Fitting an antibody to ribose-5-phosphate isomerase B

A protein surface that mixes acidic, basic and nonpolar side chains poses a problem of compensation: each polar group that a binder strips of water needs a new partner, and each nonpolar patch needs a matching shape. The site considered here, on ribose-5-phosphate isomerase B from Actinomycetes, spreads such a mixture over helices, strands and loops. The binder is an antibody Fv. All structures and effects on binding are computed, not measured.

Target sequence: MKIAIGSDSSGHGLKDAVIAHLQESGHEVIDVGWDGAGEAEYSAHYAKQVAHLIRDEAADRGVLICGTGIGISISANKVRGIRAAVCSEPFTAKHTREHNGSQIIAFGAFVVAPEMAFAITDAFLGAEFKGGIYQERFEIIAGIEAEEARV

Starting antibody: VH: EVQLVQSGAEVKKPGASVKVSCKASGYTKDIKLLHWVRQAPGQGLEWIGGIYMQIGNAKYRQKFQGRVTMTADTSTSTVYMELSSLRSEDTAVYYCARPSDYYSSYSDDYGLDVWGQGTLVTVSS VL: DVQVTQSPSSLSASVGDRVTITCRSSQSLLAINKYTTLSWYLHKPGKAPQLLIYEVSNRASGVPDRFSGSGSGTDFTLTISSLQPEDFATYYCMQYDSGRNTFGQGTKVEIK

Computed backbone of the complex, before any changes:
Amino acid sequence: MKIAIGSDSSGHGLKDAVIAHLQESGHEVIDVGWDGAGEAEYSAHYAKQVAHLIRDEAADRGVLICGTGIGISISANKVRGIRAAVCSEPFTAKHTREHNGSQIIAFGAFVVAPEMAFAITDAFLGAEFKGGIYQERFEIIAGIEAEEARV
Amino acid sequence: EVQLVQSGAEVKKPGASVKVSCKASGYTKDIKLLHWVRQAPGQGLEWIGGIYMQIGNAKYRQKFQGRVTMTADTSTSTVYMELSSLRSEDTAVYYCARPSDYYSSYSDDYGLDVWGQGTLVTVSS
Amino acid sequence: DVQVTQSPSSLSASVGDRVTITCRSSQSLLAINKYTTLSWYLHKPGKAPQLLIYEVSNRASGVPDRFSGSGSGTDFTLTISSLQPEDFATYYCMQYDSGRNTFGQGTKVEIK
Repeated sequence: MKIAIGSDSSGHGLKDAVIAHLQESGHEVIDVGWDGAGEAEYSAHYAKQVAHLIRDEAADRGVLICGTGIGISISANKVRGIRAAVCSEPFTAKHTREHNGSQIIAFGAFVVAPEMAFAITDAFLGAEFKGGIYQERFEIIAGIEAEEARV
Repeated sequence: EVQLVQSGAEVKKPGASVKVSCKASGYTKDIKLLHWVRQAPGQGLEWIGGIYMQIGNAKYRQKFQGRVTMTADTSTSTVYMELSSLRSEDTAVYYCARPSDYYSSYSDDYGLDVWGQGTLVTVSS
Repeated sequence: DVQVTQSPSSLSASVGDRVTITCRSSQSLLAINKYTTLSWYLHKPGKAPQLLIYEVSNRASGVPDRFSGSGSGTDFTLTISSLQPEDFATYYCMQYDSGRNTFGQGTKVEIK
């Protein structure tokens, strides 16, 4: 699976650990986060880069990491057609994919240790959107987005 | 502001390859697709594919899959499109194009408003 | 594969005429799992294409207000309210869908 990953400076170390984990699991990783050199951008910049790769079908799933995961997730959700969720444990990571069709998960380097980040990521990547009733609910959310974009 | 400057006209024989360059001045760090579009004589515009300059990932129209390769050199801000196994119907003006940052809304208002000057490729025996 | 069809293929008009060009896509722009949109371009021989309308109805910078776009779903329209001498050109719609573009076949607007 192709995984786009991004982080600001706060998430940089945890990002590198998650990359290694994903590569060991046989995934292709596209790293568009801060590389550790020079001044980092704000987390919204990295959220936008990952979200664009997902939107354009250049990557299958995304992972975003900042201090808490919250700001970077909110930023990704401003890109049309993108659903990102903050997940600090594997239950919500699995459910957001299955029920909400989320393409991106986010978590915080101040919130989760590397082993928890691996569990969160594995739960998300091992899950698929269930369709059926969840498709109908998803279409309501997408309808709100489409209505707001008309102005 | 971004400007796109393309390499000069090419004359090729059938079966050869051509490599057209597109240099972006004023390039930003934002990851956006740079697209290639062609127009054969008497024909309409045709999208060939696009590439993310910063990561090298490319997308091709299925018609060109296997004959086209797009690459990027970030150190020179240059994208290349190589088309192989040329045929006479590949005679066309080839354009590179991208969205500008002029419409810098959060929603990424999509439209190709920055275009290169075009490169004539002629395939003749 | 997305198919985009323009109508008419050509038309003849006089300066001052109202011109309407339609574009139909095989894929709805209301696709829930993907970002899709439609734009309109003007193209004259020997020049690069020029963006006129983006995201269905927004005029690009410097485009006169005689150009307008409308539509939804699969059906879209470019309208020139009062044709000017500089408007004789070939017009294209283009659908953007998740990093891929598809042009319509073009509509040539000629002087009558």

Numbering runs sequentially along each chain, not by an antibody convention. At the start, heavy-chain Tyr52, heavy-chain Lys59 and light-chain Tyr96 all hydrogen-bond to target Asp56. Salt bridges join heavy-chain Lys29 to target Glu41, light-chain Lys34 to target Glu57, and light-chain Glu55 to target Arg80. Each variant is made from the running best and compared with it.

The first variant combines heavy-chain Ile31Asn and Ser107Glu with light-chain Gly99Asn, and is predicted to bind far more weakly. Before the edits, Ile31 rests against target Val32 and bonds through its backbone to target Gln49, Ser107 has no steady partner, and Gly99 grazes target Asp56. Lost nonpolar contact or crowding could be responsible, but the variant cannot be placed reliably and the edits cannot be separated.

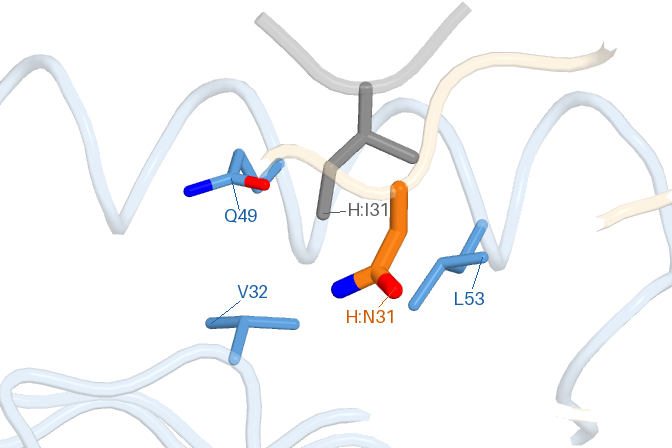
Heavy-chain Ile31Asn is shown near target Val32, Gln49 and Leu53, with the old side chain gray, the new one orange and target residues blue. The close-ups each come from a single predicted structure, whose polar contacts are dashed; the text goes by what most predictions agree on, which may be fewer bonds.

Light-chain Gly99Lys, made alone, comes out far behind in the prediction. A lysine beside target Asp56 might seem to offer a salt bridge, yet no dependable pose emerges. Together with the preceding asparagine variant, this suggests that the position needs glycine's small size or backbone freedom.

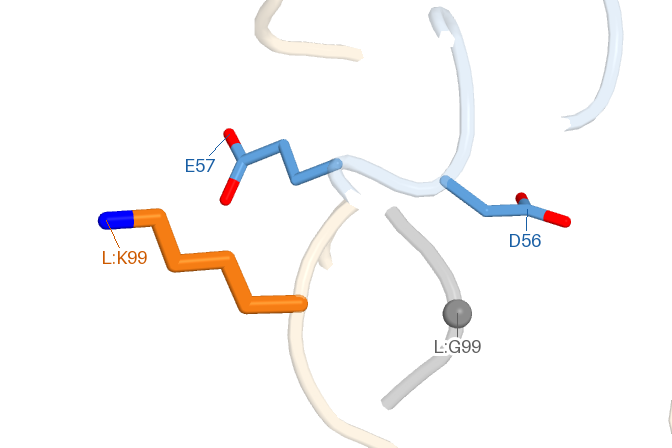
Light-chain Gly99Lys is laid onto the earlier pose, beside target Asp56 and Glu57.

Heavy-chain Ile55Pro and Ser107Thr with light-chain Tyr35Phe are predicted to destabilize the complex. In the running best, Ile55 lies against target Ile30, and Tyr35 against target Arg55 and Arg80. Proline may distort its loop, and phenylalanine lacks a hydroxyl suited to polar surroundings, but the new geometry is too uncertain to confirm either idea.

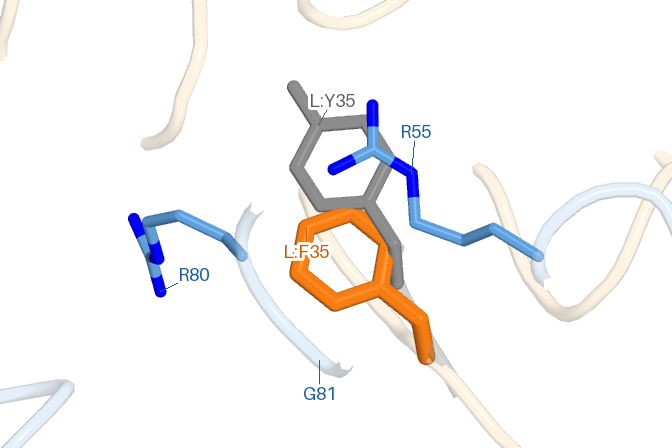
Light-chain Tyr35Phe appears with target Arg55, Arg80 and Gly81.

With light-chain Ile32Asn, the antibody is predicted to bind about as well as before, and the edit is not kept. Contact with target Phe138 disappears, while heavy-chain Asp108 gains one with target Val79. The two changes may offset each other.

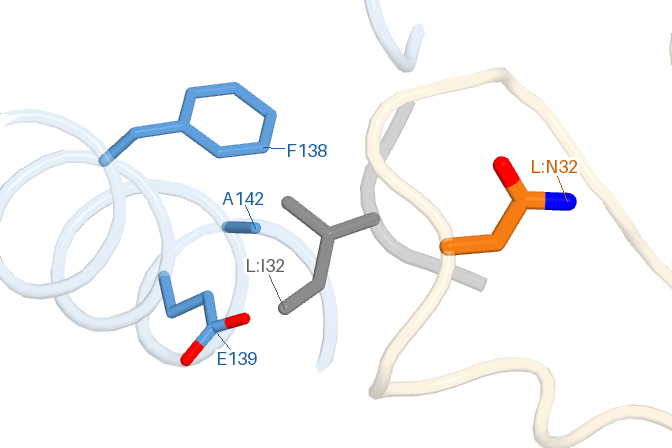
Light-chain Ile32Asn is shown with target Phe138, Glu139 and Ala142.

A variant carrying heavy-chain Tyr52Arg and Tyr106Trp and light-chain Gly99Asn is predicted to bind worse. Besides making its hydrogen bond, Tyr52 nestles against target Leu53, Asp56 and Ala58, while Tyr106 leans on target Lys78. Arginine could pair with the aspartate but would probably imitate the ring poorly. With three edits and no trustworthy pose, the cause remains open.

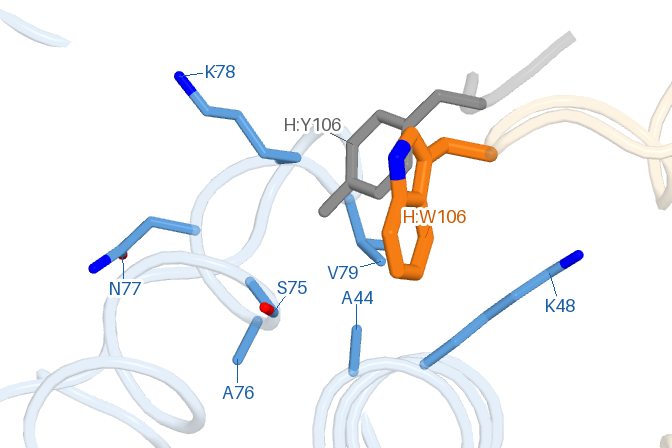
Heavy-chain Tyr106Trp is shown among target residues including Lys48, Asn77, Lys78 and Val79.

Heavy-chain Tyr52Ala on its own is predicted to bind more weakly. Alanine has neither a ring to cover target Leu53 and Ala58 nor a hydroxyl for target Asp56. Although the variant's placement is uncertain, the single edit implies that the tyrosine contributes through its packing, its hydrogen bond or both.

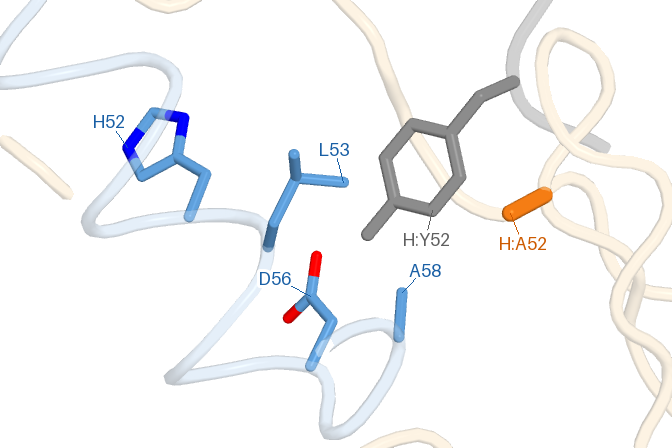
Heavy-chain Tyr52Ala appears with target His52, Leu53, Asp56 and Ala58.

Light-chain Ala31Asp comes out ahead in the prediction and becomes the running best. The alanine has no steady contact, and the aspartate only brushes target Phe138. Elsewhere, heavy-chain Tyr110 gains packing and a hydrogen bond with target Arg55, and light-chain Ile32 gains a backbone hydrogen bond to target Arg83. The benefit therefore seems indirect, perhaps arising from how the loops settle.

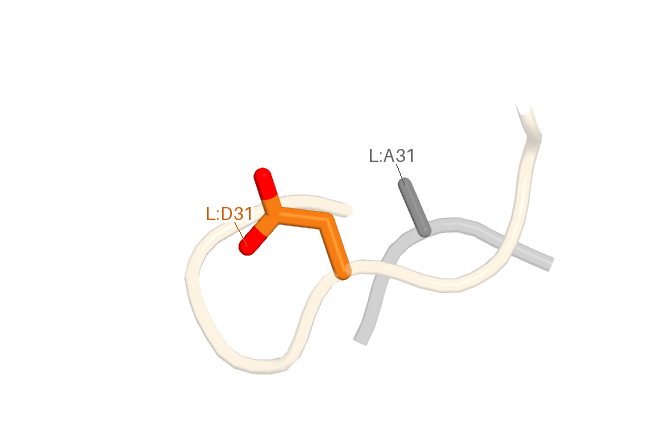
Light-chain Ala31Asp is shown with the old binder laid onto the new pose and no target residue close enough to draw.

Light-chain Asn33Phe is predicted to stabilize the complex and is carried forward. Where asparagine merely skims target Glu57, phenylalanine fits against target Arg97, Gly101, Gln103 and Phe129. An aromatic ring can meet both another ring and the carbon portions of polar side chains, which plausibly outweighs the contact that light-chain Ile32 loses with target Gly101.

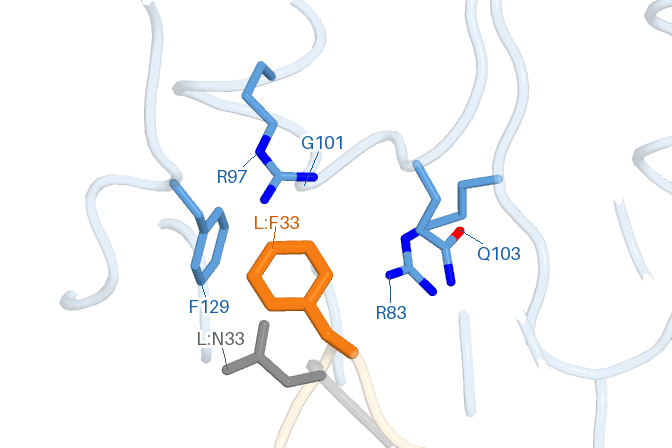
Light-chain Asn33Phe is shown with target Arg83, Arg97, Gly101, Gln103 and Phe129.

The heavy-chain Leu33His variant is predicted to bind far worse. Both side chains make only glancing contact with target Asp56, so local contacts do not explain the result. Light-chain Leu30 loses its packing with target Glu139 and light-chain Lys34 its salt bridge to target Glu57, hinting that the polar ring disturbs how the antibody sits.

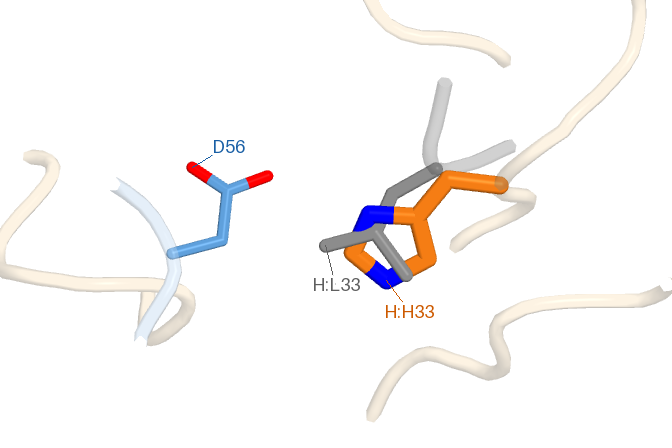
Heavy-chain Leu33His appears beside target Asp56.

Light-chain Leu30Ile comes out roughly level in the prediction, so leucine stays. Leucine presses against target Glu139, whereas isoleucine touches target Gln135 and Glu139 only lightly. That packing apparently contributes little.

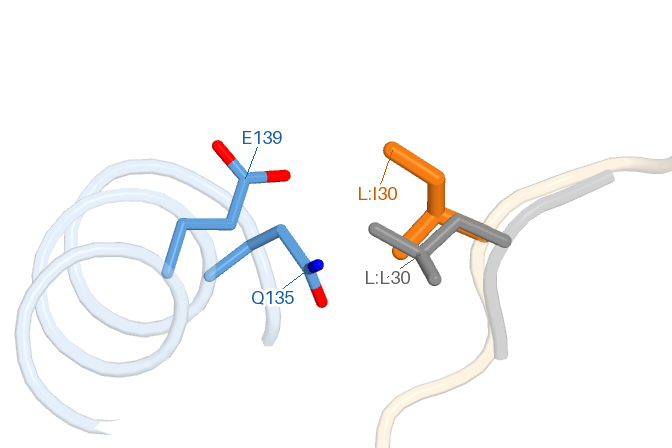
Light-chain Leu30Ile is shown with target Gln135 and Glu139.

Together, light-chain Asp31Tyr, Phe33Asp and Ser98Ala are predicted to destabilize the complex greatly. Beforehand, Asp31 has no lasting contact, Phe33 occupies the patch around target Phe129, and Ser98 lies against target Glu57. Replacing a well-packed ring with a carboxylate is a likely cost, though no edit is isolated and no reliable pose results.

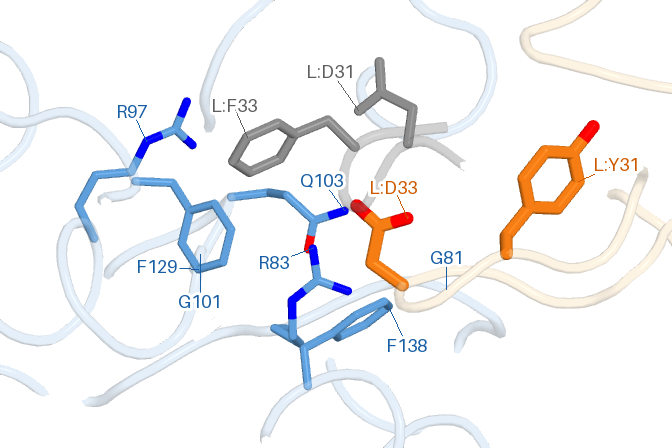
Light-chain Phe33Asp and Asp31Tyr are laid onto the earlier pose, near target residues including Arg97, Phe129 and Phe138.

Heavy-chain Asp108Trp with light-chain Leu29Thr and Lys34Arg gives a variant predicted to bind more tightly, and all three edits are kept. Position 108 trades a hydrogen bond to target His52 for packing against target Lys48 and Lys78, whose long, positively charged side chains suit an indole ring. Position 29 has no steady contact either way, and Arg34 loses the salt bridge to target Glu57. Tryptophan is the most visible explanation, but its share is unknown.

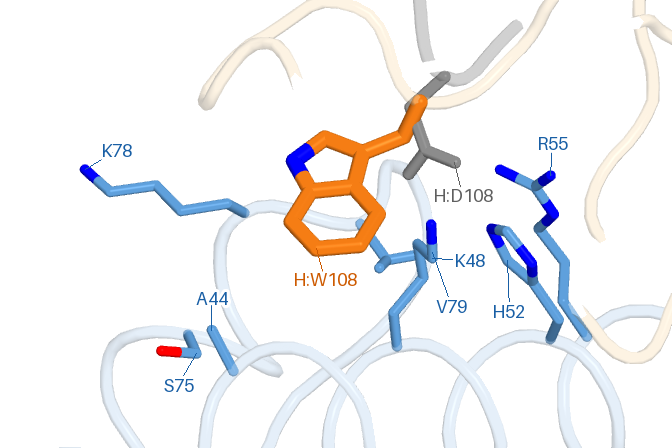
Heavy-chain Asp108Trp is shown among target residues including Lys48, His52, Arg55 and Lys78.

The combination of heavy-chain Trp108Asp and Tyr110Lys with light-chain Ile32Pro comes out far behind in the prediction. Position 108 loses its lysine contacts, and position 110 has no steady partner before or after. Ile32 lies against target Arg83, Phe129 and Phe138 and makes a backbone hydrogen bond to the arginine; proline, which lacks an amide hydrogen, only rests against target Phe138 and Ala142. The pose shifts, and light-chain Phe33 parts from target Arg97 and Gly101. Disruption of this light-chain loop may account for part of the loss.

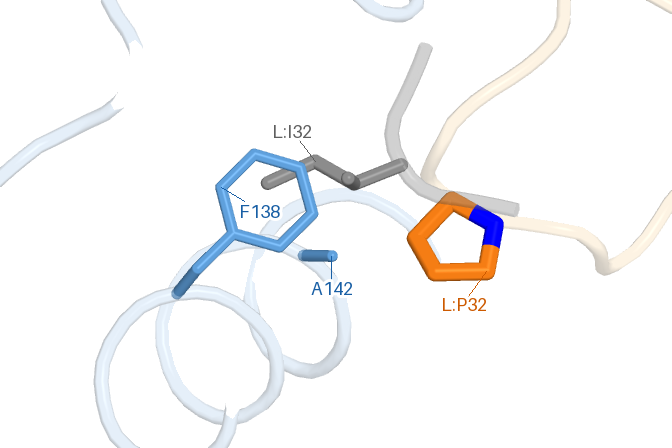
Light-chain Ile32Pro appears near target Phe138 and Ala142, with the old binder laid onto the new pose.

With heavy-chain Tyr110Lys and light-chain Leu30Asn and Ser98Gly, the antibody is predicted to bind better and becomes the running best. Lys110 again has no steady contact, and its presence here suggests it was not the preceding variant's main problem. Position 30 exchanges packing against target Phe138 and Glu139 for a backbone hydrogen bond to target Gln135. Gly98 gives up serine's packing against target Glu57, while heavy-chain Lys59 and light-chain Tyr96 gain hydrogen bonds to the backbones of target Glu57 and Asp56, respectively. Glycine may allow a closer approach, although light-chain Asp97 now sits near the like charge of target Glu57.

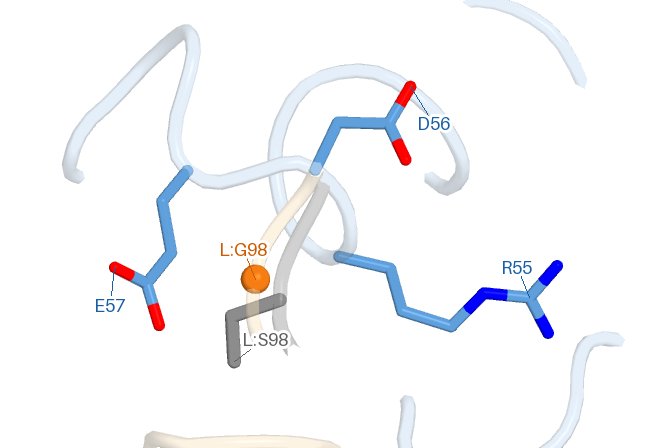
Light-chain Ser98Gly is shown with target Arg55, Asp56 and Glu57.

A variant joining heavy-chain Asp109Thr to light-chain Glu55Asp and Tyr96Phe is predicted to bind far more weakly. Target Arg55 loses both salt bridges: Thr109 only rests against it, and the shorter light-chain Asp55 bridges to target Arg80 alone. Phe96 cannot make tyrosine's hydrogen bonds to target Arg55 and Asp56, and heavy-chain Asp30 loses its salt bridge to target Lys48. Polar groups left without partners probably explain the outcome.

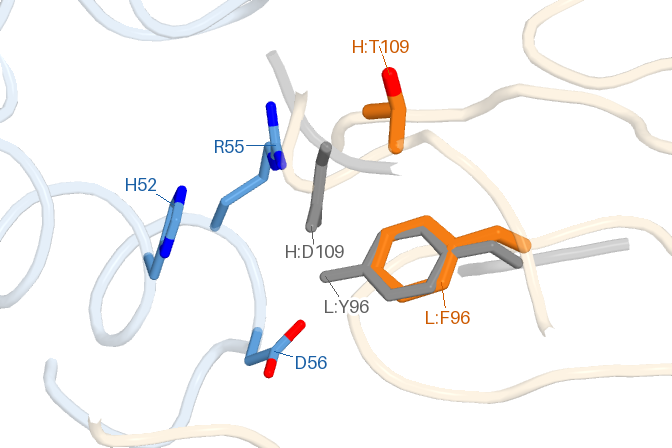
Light-chain Tyr96Phe and heavy-chain Asp109Thr appear with target His52, Arg55 and Asp56.

The overall best design carries heavy-chain Asp108Trp and Tyr110Lys, and light-chain Leu29Thr, Leu30Asn, Ala31Asp, Asn33Phe, Lys34Arg and Ser98Gly. It is predicted to bind far better than the starting antibody, with a confidently modelled interface.

Final antibody: VH: EVQLVQSGAEVKKPGASVKVSCKASGYTKDIKLLHWVRQAPGQGLEWIGGIYMQIGNAKYRQKFQGRVTMTADTSTSTVYMELSSLRSEDTAVYYCARPSDYYSSYSWDKGLDVWGQGTLVTVSS VL: DVQVTQSPSSLSASVGDRVTITCRSSQSTNDIFRYTTLSWYLHKPGKAPQLLIYEVSNRASGVPDRFSGSGSGTDFTLTISSLQPEDFATYYCMQYDGGRNTFGQGTKVEIK

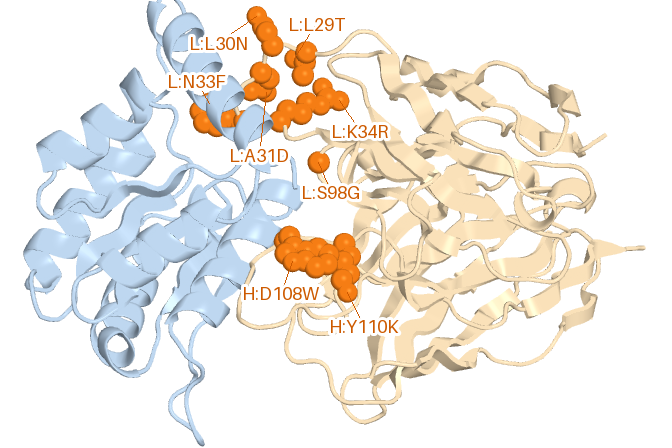
The whole final complex is shown with the target pale blue, the binder pale orange and side chains that differ from the start as orange spheres.

The predictions favor a binder that supplies polar partners around target Arg55, Asp56 and Arg80: acids of sufficient reach at heavy-chain 109 and light-chain 55, and tyrosines at heavy-chain 52 and light-chain 96, supported by heavy-chain Lys59 and light-chain Tyr35. They also favor an aromatic ring at light-chain 33 against target Phe129, beside a residue at light-chain 32 whose backbone can bond to target Arg83. Heavy-chain Ile31 and Ile55 cover nonpolar spots, while heavy-chain Lys29 and Asp30 meet opposite charges. Tryptophan at heavy-chain 108 is less certain, since its packing does not persist in the final model. Glycine appears to suit light-chain 98 and 99. The predictions discourage a larger residue at light-chain 99, histidine at heavy-chain 33 and loss of the tyrosine at heavy-chain 52. On the evidence of combined edits, they also discourage proline in the contacting loops, an acid at light-chain 33, and leaving target Arg55 without its charged partners.